The target was an OsmC family protein from Myxococcia.

Target sequence: MSDPKTRYHAHGVTAPGGEARITTLAATIPFDGSPTMGEEVPGPAHLLASALAACVLKNVERFSHMMPFKYSAAAVDVVLERQESPPRIVRATYTLEVDTDEPRARCQLLHRNITKFGTISNTLARACELSGTTRVRRSGGSVEELDPPASGEG

Starting minibinder: NVKLSKKNIEDAKQIGRSIALFMGKQGDEDLVVEFVQDYFPDESDEVIEELVRIAKEEYRKYK

Predicted starting complex, target first:
């Protein structure tokens, strides 16, 4: 039985010429509804990449409460790779940077939890290759790259 | 004789509370155990068992 809080809605409109927008909750997102690739507003693949980025960042915040894990900022870059025939996303890659002075072992655990517990990332992993790297920026200015999480059943 | 640091007790409590508050119907005591075991990988089994007990108690207060 679906719970209303597990359903998500978006409303979209377009017109000839590709003037288009998506509304979800109180937000309006202009998007490129034209048949060609524009340069000013996101197309569908950009919105999908944005959903993965938001998923990763939201999980940083979620796990900061659940682990616990103290951090001051996080940023993520996402790249999607599309194939033409048949048209689909074949690879999604993210690079996460977290500003924190938590011990490396805690950072490694955060990285594993983000990999394991993302709704959008788990959905994409069933449809394409998904990989992520995580770097930790220290208050002293150094940057550490985390190891890939150990493969394991959860 | 198991000695627990104040910090570890507070962290275990936060794990239990946070799972109760943020996981909804997907949160359960098995998940509490998993998070505590993962969070304290360098502690002895005896210490982890006591921290699990503390986290479960806290989880039950907030579920």
């Amino acid at each position: 039985m679906s719970d209303p809080k597990t359903r998500y809605h978006a409303h979209g409109v377009t017109a000839p010429g590709g003037e288009a927008r998506i509304t979800t909750l109180a937000a309006t997102i202009p998007f490129d509804g034209s048949p060609t690739m524009g340069e000013e507003v996101p197309g569908p693949a950009h919105l999908l990449a944005s959903a993965l980025a938001a998923c990763v960042l939201k999980n940083v915040e979620r796990f900061s409460h659940m682990m616990p894990f103290k951090y001051s900022a996080a940023a993520v870059d996402v790249v999607l790779e599309r194939q033409e025939s048949p048209p689909r996303i074949v690879r999604a890659t993210y690079t996460l940077e977290v500003d924190t002075d938590e011990p490396r072992a805690r950072c490694q655990l955060l990285h594993r939890n983000i990999t394991k517990f993302g709704t959008i990332s788990n959905t994409l992993a069933r449809a394409c290759e998904l990989s992520g790297t995580t770097r930790v920026r220290r208050s002293g200015g150094s940057v550490e790259e985390l190891d890939p999480p150990a493969s394991g059943e959860g | 004789n198991v000695k627990l640091s104040k910090k570890n007790i507070e962290d275990a409590k936060q794990i239990g509370r946070s799972i109760a508050l943020f996981m909804g119907k997907q949160g359960d005591e098995d998940l509490v155990v998993e998070f505590v075991q993962d969070y304290f990988p360098d502690e002895s089994d005896e210490v982890i068992e006591e921290l699990v007990r503390i986290a479960k108690e806290e989880y039950r207060k907030y579920k």

All structures and outcomes below were computed, and none was confirmed by experiment.

Step 1 was Y39->F, which was predicted to benefit binding relative to the starting design. In the binder's second helix, Y39 had rested against the target's M67, P68 and R106, with hydrogen bonds to R106 and the backbone of P68. F39 kept the packing without those bonds, which suggested that the ring mattered more than the hydroxyl. Binder residues S18, F22 and F35 also gained packing against the target's H65, R62 and M67, respectively, while binder D11 left P68. The mutation was carried forward.

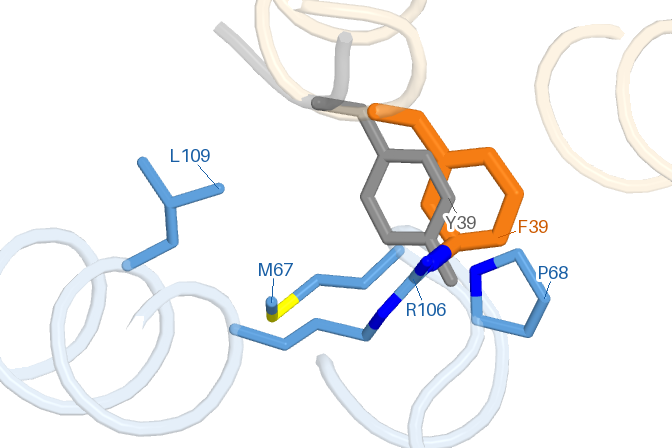
Y39->F beside the target's M67, P68, R106 and L109, with the old side chain in gray, the new one in orange and target residues in blue. Throughout, dashed lines are the polar contacts of just the one model drawn; a bond that most other predictions lack is treated as absent in the text.

Step 2 introduced I15->V, and predicted affinity fell below that of the best design so far. I15, in the binder's first helix, had only grazed the target's M66, M67 and P68. Valine is one carbon shorter and may have reached them less well, but the variant could not be placed reliably on the target. I15 stayed.

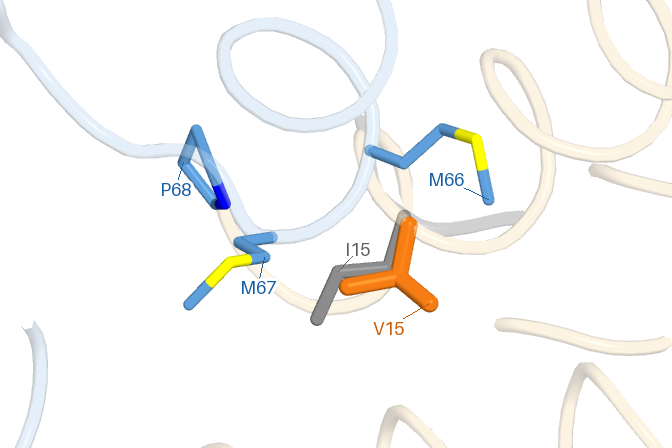
I15->V beside the target's M66, M67 and P68.

Step 3 combined Q14->Y, F22->Y, M23->I and F35->K, and the modelled interaction was far weaker than that of the best design so far. Binder Q14 had hydrogen-bonded to the backbone of the target's H65 and lain against P68. Binder F22 had covered the target's R62, H65 and M66, and binder M23 had met R62, M66 and F117. Binder F35 had nestled among the target's F63, M66, M67, N113 and F117, a mostly nonpolar patch where a charged lysine would plausibly be costly. With no dependable model of the complex and four mutations at once, the loss could not be assigned to any one. All were dropped.

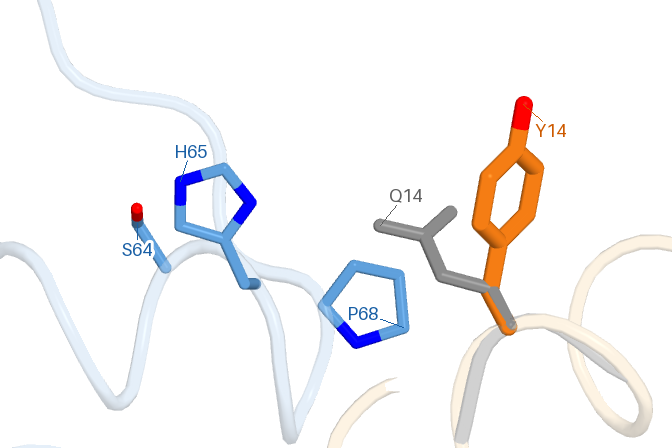
Q14->Y near the target's S64, H65 and P68, with the variant laid onto the earlier design's pose.

Step 4 compared D38->A with the best design so far, and the prediction came out worse. From the binder's second helix, D38 had formed a salt bridge with the target's R112 and leaned on L109. The variant's position on the target was uncertain, but alanine has no charge to offer an arginine, so losing the bridge was a likely cause. D38 was retained.

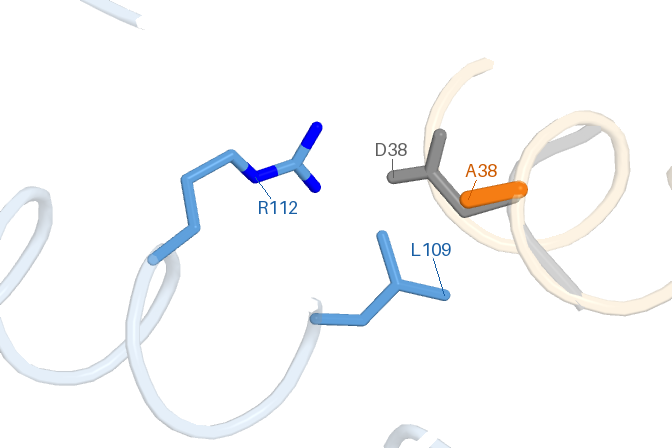
D38->A near the target's L109 and R112, with the variant laid onto the earlier design's pose.

In step 5, with Q26->M, the binder was expected to hold the target about as tightly as the best design so far. Q26, in the loop after the binder's first helix, had just brushed the target's R62, and methionine did the same. Exchanging a polar side chain for a nonpolar one apparently mattered little with so light a contact. The mutation was not adopted.

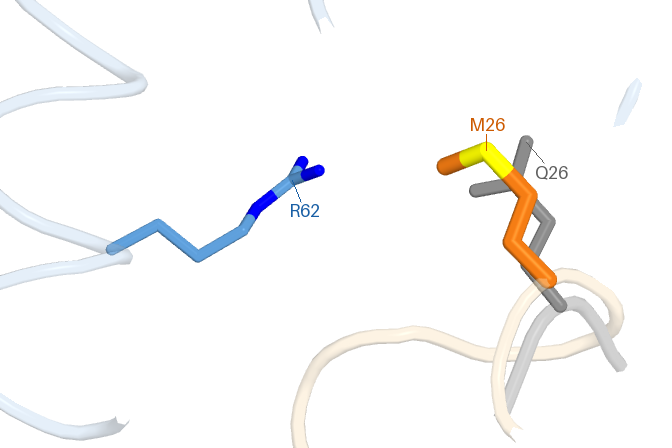
Q26->M beside the target's R62.

In step 6, F22->T was a setback for predicted binding relative to the best design so far. The ring of F22, in the binder's first helix, had spread across the target's R62, H65 and M66. A small, polar threonine probably could not cover that surface, although no trustworthy pose emerged to show it. F22 remained.

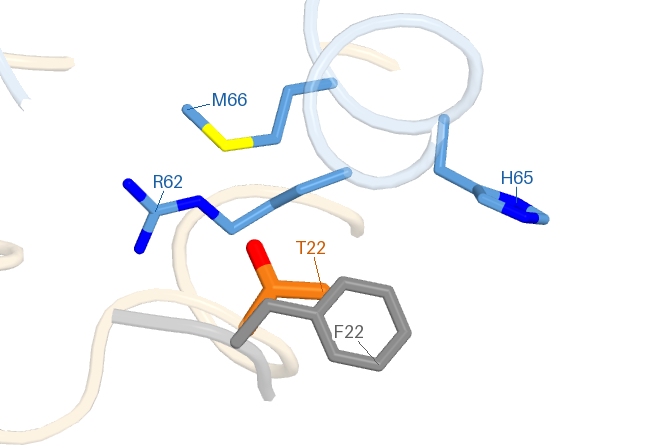
F22->T beside the target's R62, H65 and M66.

Step 7 was D38->K, which was predicted to harm binding relative to the best design so far. It put a positive charge where the binder's aspartate had paired with the target's R112, next to L109. The binding geometry was left unresolved. Since alanine had also done worse, the missing negative charge was the simplest explanation, with or without added repulsion. The mutation was discarded.

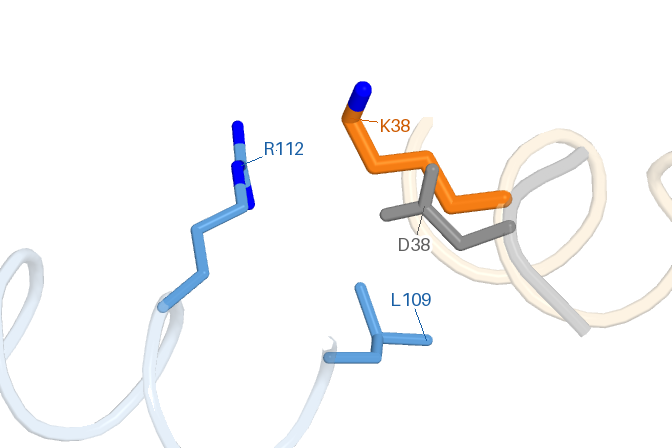
D38->K beside the target's L109 and R112.

Step 8 introduced F22->R, and computed affinity dropped far below that of the best design so far. This variant also lacked a reliable pose. Arginine is large, but it replaced the binder's nonpolar ring on the target's H65 and M66 and may have brought a like charge close to the target's R62. Together with the threonine result, this suggested that the site preferred a broad, nonpolar face. F22 was kept.

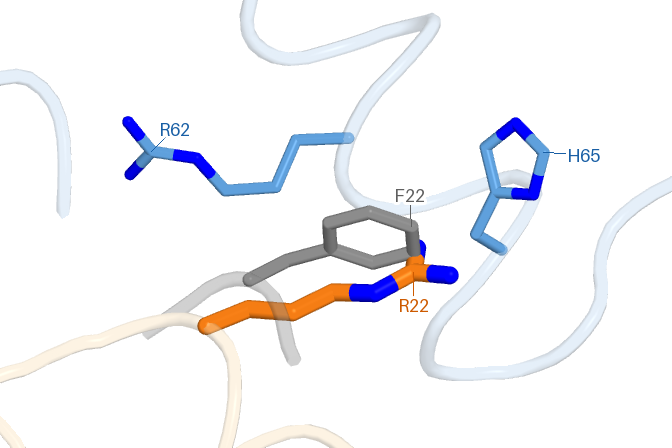
F22->R beside the target's R62 and H65.

Carrying M23->G in step 9, the binder formed a stronger modelled interaction than the best design so far. M23, at the end of the binder's first helix, had packed against the target's R62, M66 and F117, whereas glycine only skimmed R62 and M66. Binder I19 now settled onto the target's M66, and binder F22 lost its packing on R62. The methionine may have crowded the interface, or glycine's flexible backbone may have suited the turn out of the helix, but the contacts did not settle why less packing helped. G23 was carried forward.

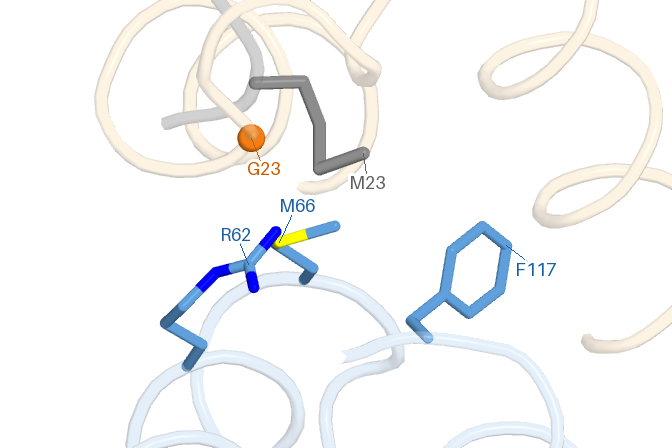
M23->G beside the target's R62, M66 and F117.

Step 10 set Q14->E and G23->H against the best design so far, and the prediction was far worse. Binder Q14 had lain on the target's P68, and binder G23 had sat at the edge of R62 and M66. One mutation added a charge and the other restored bulk where removing it had helped. Either could have been responsible, and the complex was too uncertain to tell. Neither was kept.

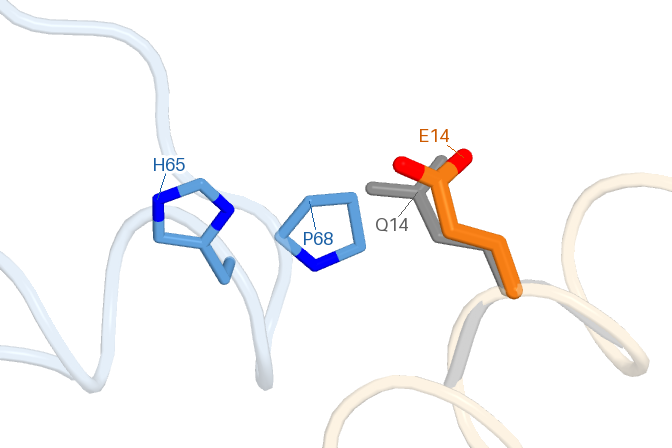
Q14->E near the target's H65 and P68, with the variant laid onto the earlier design's pose.

In step 11, with E34->W, the binder was expected to hold the target far more loosely than the best design so far. E34, in the binder's second helix, had formed salt bridges with the target's R112 and K116. Tryptophan is bulky and uncharged, so it could not replace them. That loss was a likely cause, though without a credible pose a poor steric fit could not be excluded. E34 stayed.

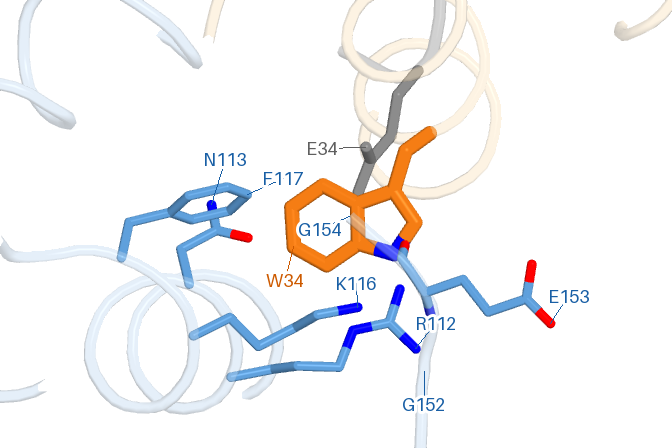
E34->W near the target's R112, N113, K116 and F117.

In step 12, Q14->L was a large loss in predicted binding relative to the best design so far. Binder Q14 had been packing on the target's P68, which leucine might seem able to do, yet the variant found no well-defined placement. The contacts did not explain so large an effect. Glutamine had earlier hydrogen-bonded to the backbone of the target's H65, so its amide may have suited this polar edge. Q14 was retained.

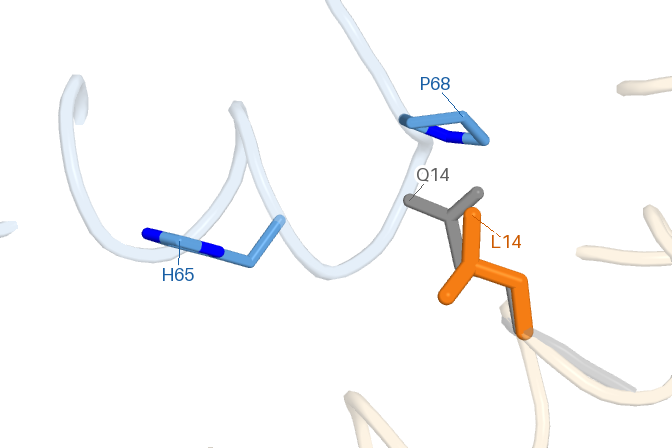
Q14->L near the target's H65 and P68, with the variant laid onto the earlier design's pose.

Step 13 returned to I15->V, now with G23 in the binder, and it was predicted to be detrimental relative to the best design so far. This time the complex could be modelled, and valine lightly touched the target's M66, M67 and P68 just as isoleucine had. The contacts gave no clear reason, but the agreement with step 2 suggested that a shorter side chain was unhelpful here. The mutation was dropped.

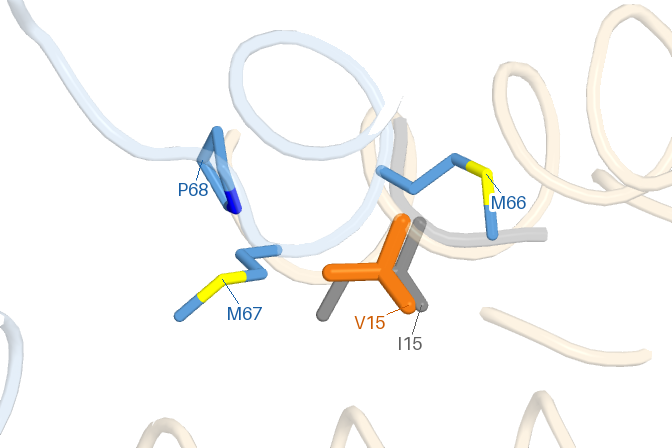
I15->V in the G23 binder, beside the target's M66, M67 and P68.

Step 14 introduced I19->M, G23->N, D38->Y and F39->Q, and predicted affinity was lower than for the best design so far. The binder shifted on the target. Its M19 still lay on the target's M66, and its N23 only grazed R62. Binder Y38 gave up the target's L109 and R112 to hydrogen-bond with K116 and pack on K116 and F117. Binder Q39 traded packing on the target's M67, P68 and R106 for a hydrogen bond to N113.

Among other changes, binder E34 lost its bridge to the target's R112, and binder K7 came near the like-charged R106 of the target. The new contacts apparently did not repay the loss of the R112 pairings and the ring at binder position 39, though no single mutation could be blamed. The set was discarded.

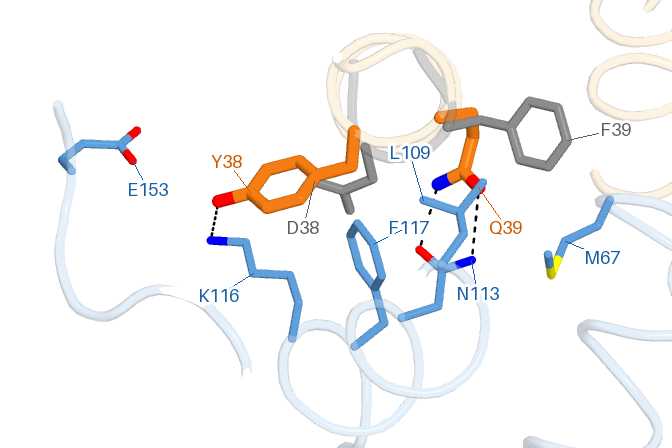
D38->Y and F39->Q near the target's M67, L109, N113, K116 and F117, with the old binder laid onto the new pose.

Carrying Q26->M and D38->E in step 15, the binder made a stronger computed interaction than the best design so far. Binder Q26 had scarcely reached the target's F117, whereas M26 packed against it. Binder E38 preserved the aspartate's salt bridge to the target's R112 and its contact with L109. Meanwhile, binder L31 left the target's F117 and binder E34 lost its bridge to K116.

Q26->M had been neutral in step 5, when binder M23 still lay against the target's F117, so G23 may have made room for it. The longer glutamate could also have contributed, and the two effects were not separated. Both mutations were carried forward.

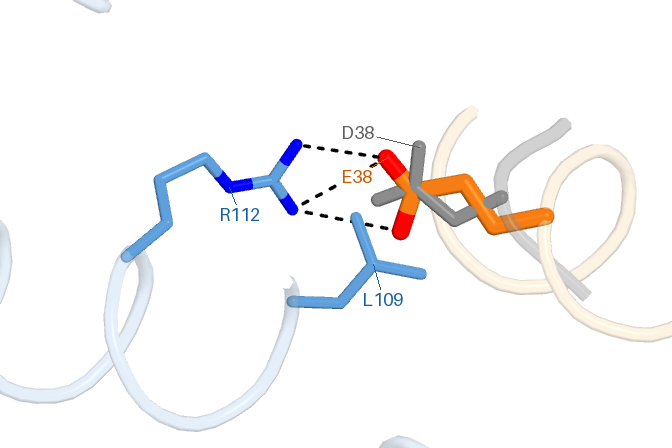
D38->E beside the target's L109 and R112.

Step 16 compared E10->D, I15->Q, K25->G and V33->A together with the best design so far, and the prediction was better. Binder I15 had by then been packing on the target's P68. Q15 kept that contact and added a hydrogen bond to the backbone of the target's M67, which isoleucine's side chain cannot make. Binder M26 also gained the target's M66, while binder Q14 left P68. Binder positions 10, 25 and 33 had no consistent target contact before or after. The new hydrogen bond was a plausible contributor, but indirect effects of the other mutations remained possible. All four were carried forward.

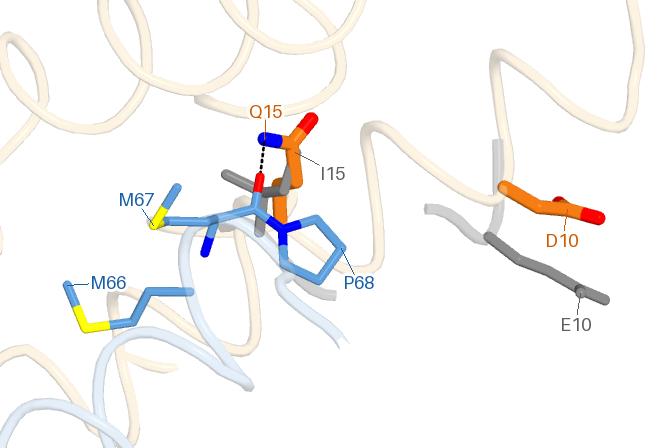
I15->Q and E10->D, with the target's M66, M67 and P68.

In step 17, with D28->S and Y59->F, the binder was expected to hold the target about as well as the best design so far. Position 28 in the binder's loop and position 59 in its third helix made no lasting contact with the target in either version, which probably explained the lack of effect. Neither mutation was adopted.

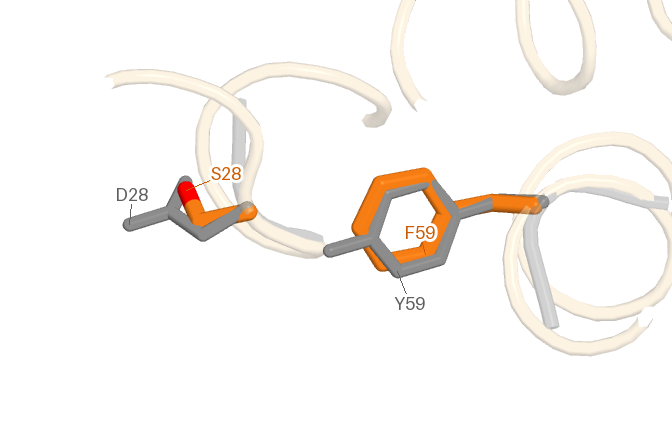
D28->S and Y59->F, with no target residue close enough to be drawn.

The best design overall came from step 16 and carried E10->D, I15->Q, M23->G, K25->G, Q26->M, V33->A, D38->E and Y39->F. Its interface was modelled with confidence, and its predicted binding was far better than that of the starting design.

Final sequence: NVKLSKKNIDDAKQQGRSIALFGGGMGDEDLVAEFVQEFFPDESDEVIEELVRIAKEEYRKYK

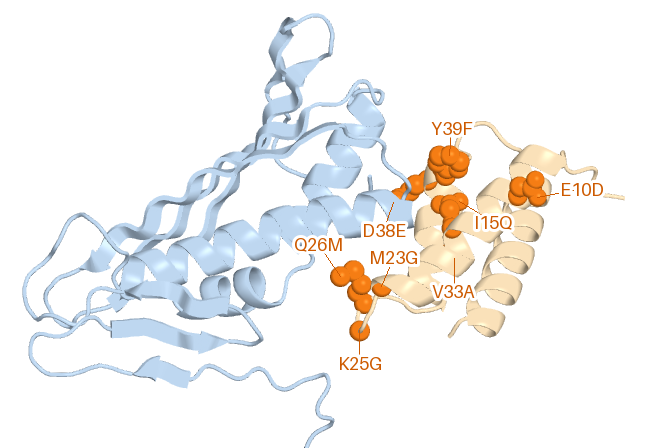
The whole final complex, with the target in pale blue, the binder in pale orange and the side chains that differ from the start as orange spheres.

Overall, the predictions favored nonpolar side chains over the target's surface around M66. Binder F35 lay on the target's F63, M66, M67 and N113, binder F22 on H65 and M66, and binder F39 on P68 and R106. Binder I19, M26 and L31 completed the cover of the target's M66 and F117. Phenylalanine was preferred to threonine or arginine at binder position 22 and to tyrosine at 39, while glycine was preferred to methionine at 23.

Around that patch, the predictions favored acidic residues at binder positions 34 and 38, facing the target's R112. The best design also used the polar side chains of its Q15 and S18 to hydrogen-bond with the backbone of the target's M67 and H65, although neither was tested alone. They argued against removing either acidic charge, shortening binder position 15 to valine, or replacing binder Q14, since every variant that changed it fared far worse even though its contacts did not show why.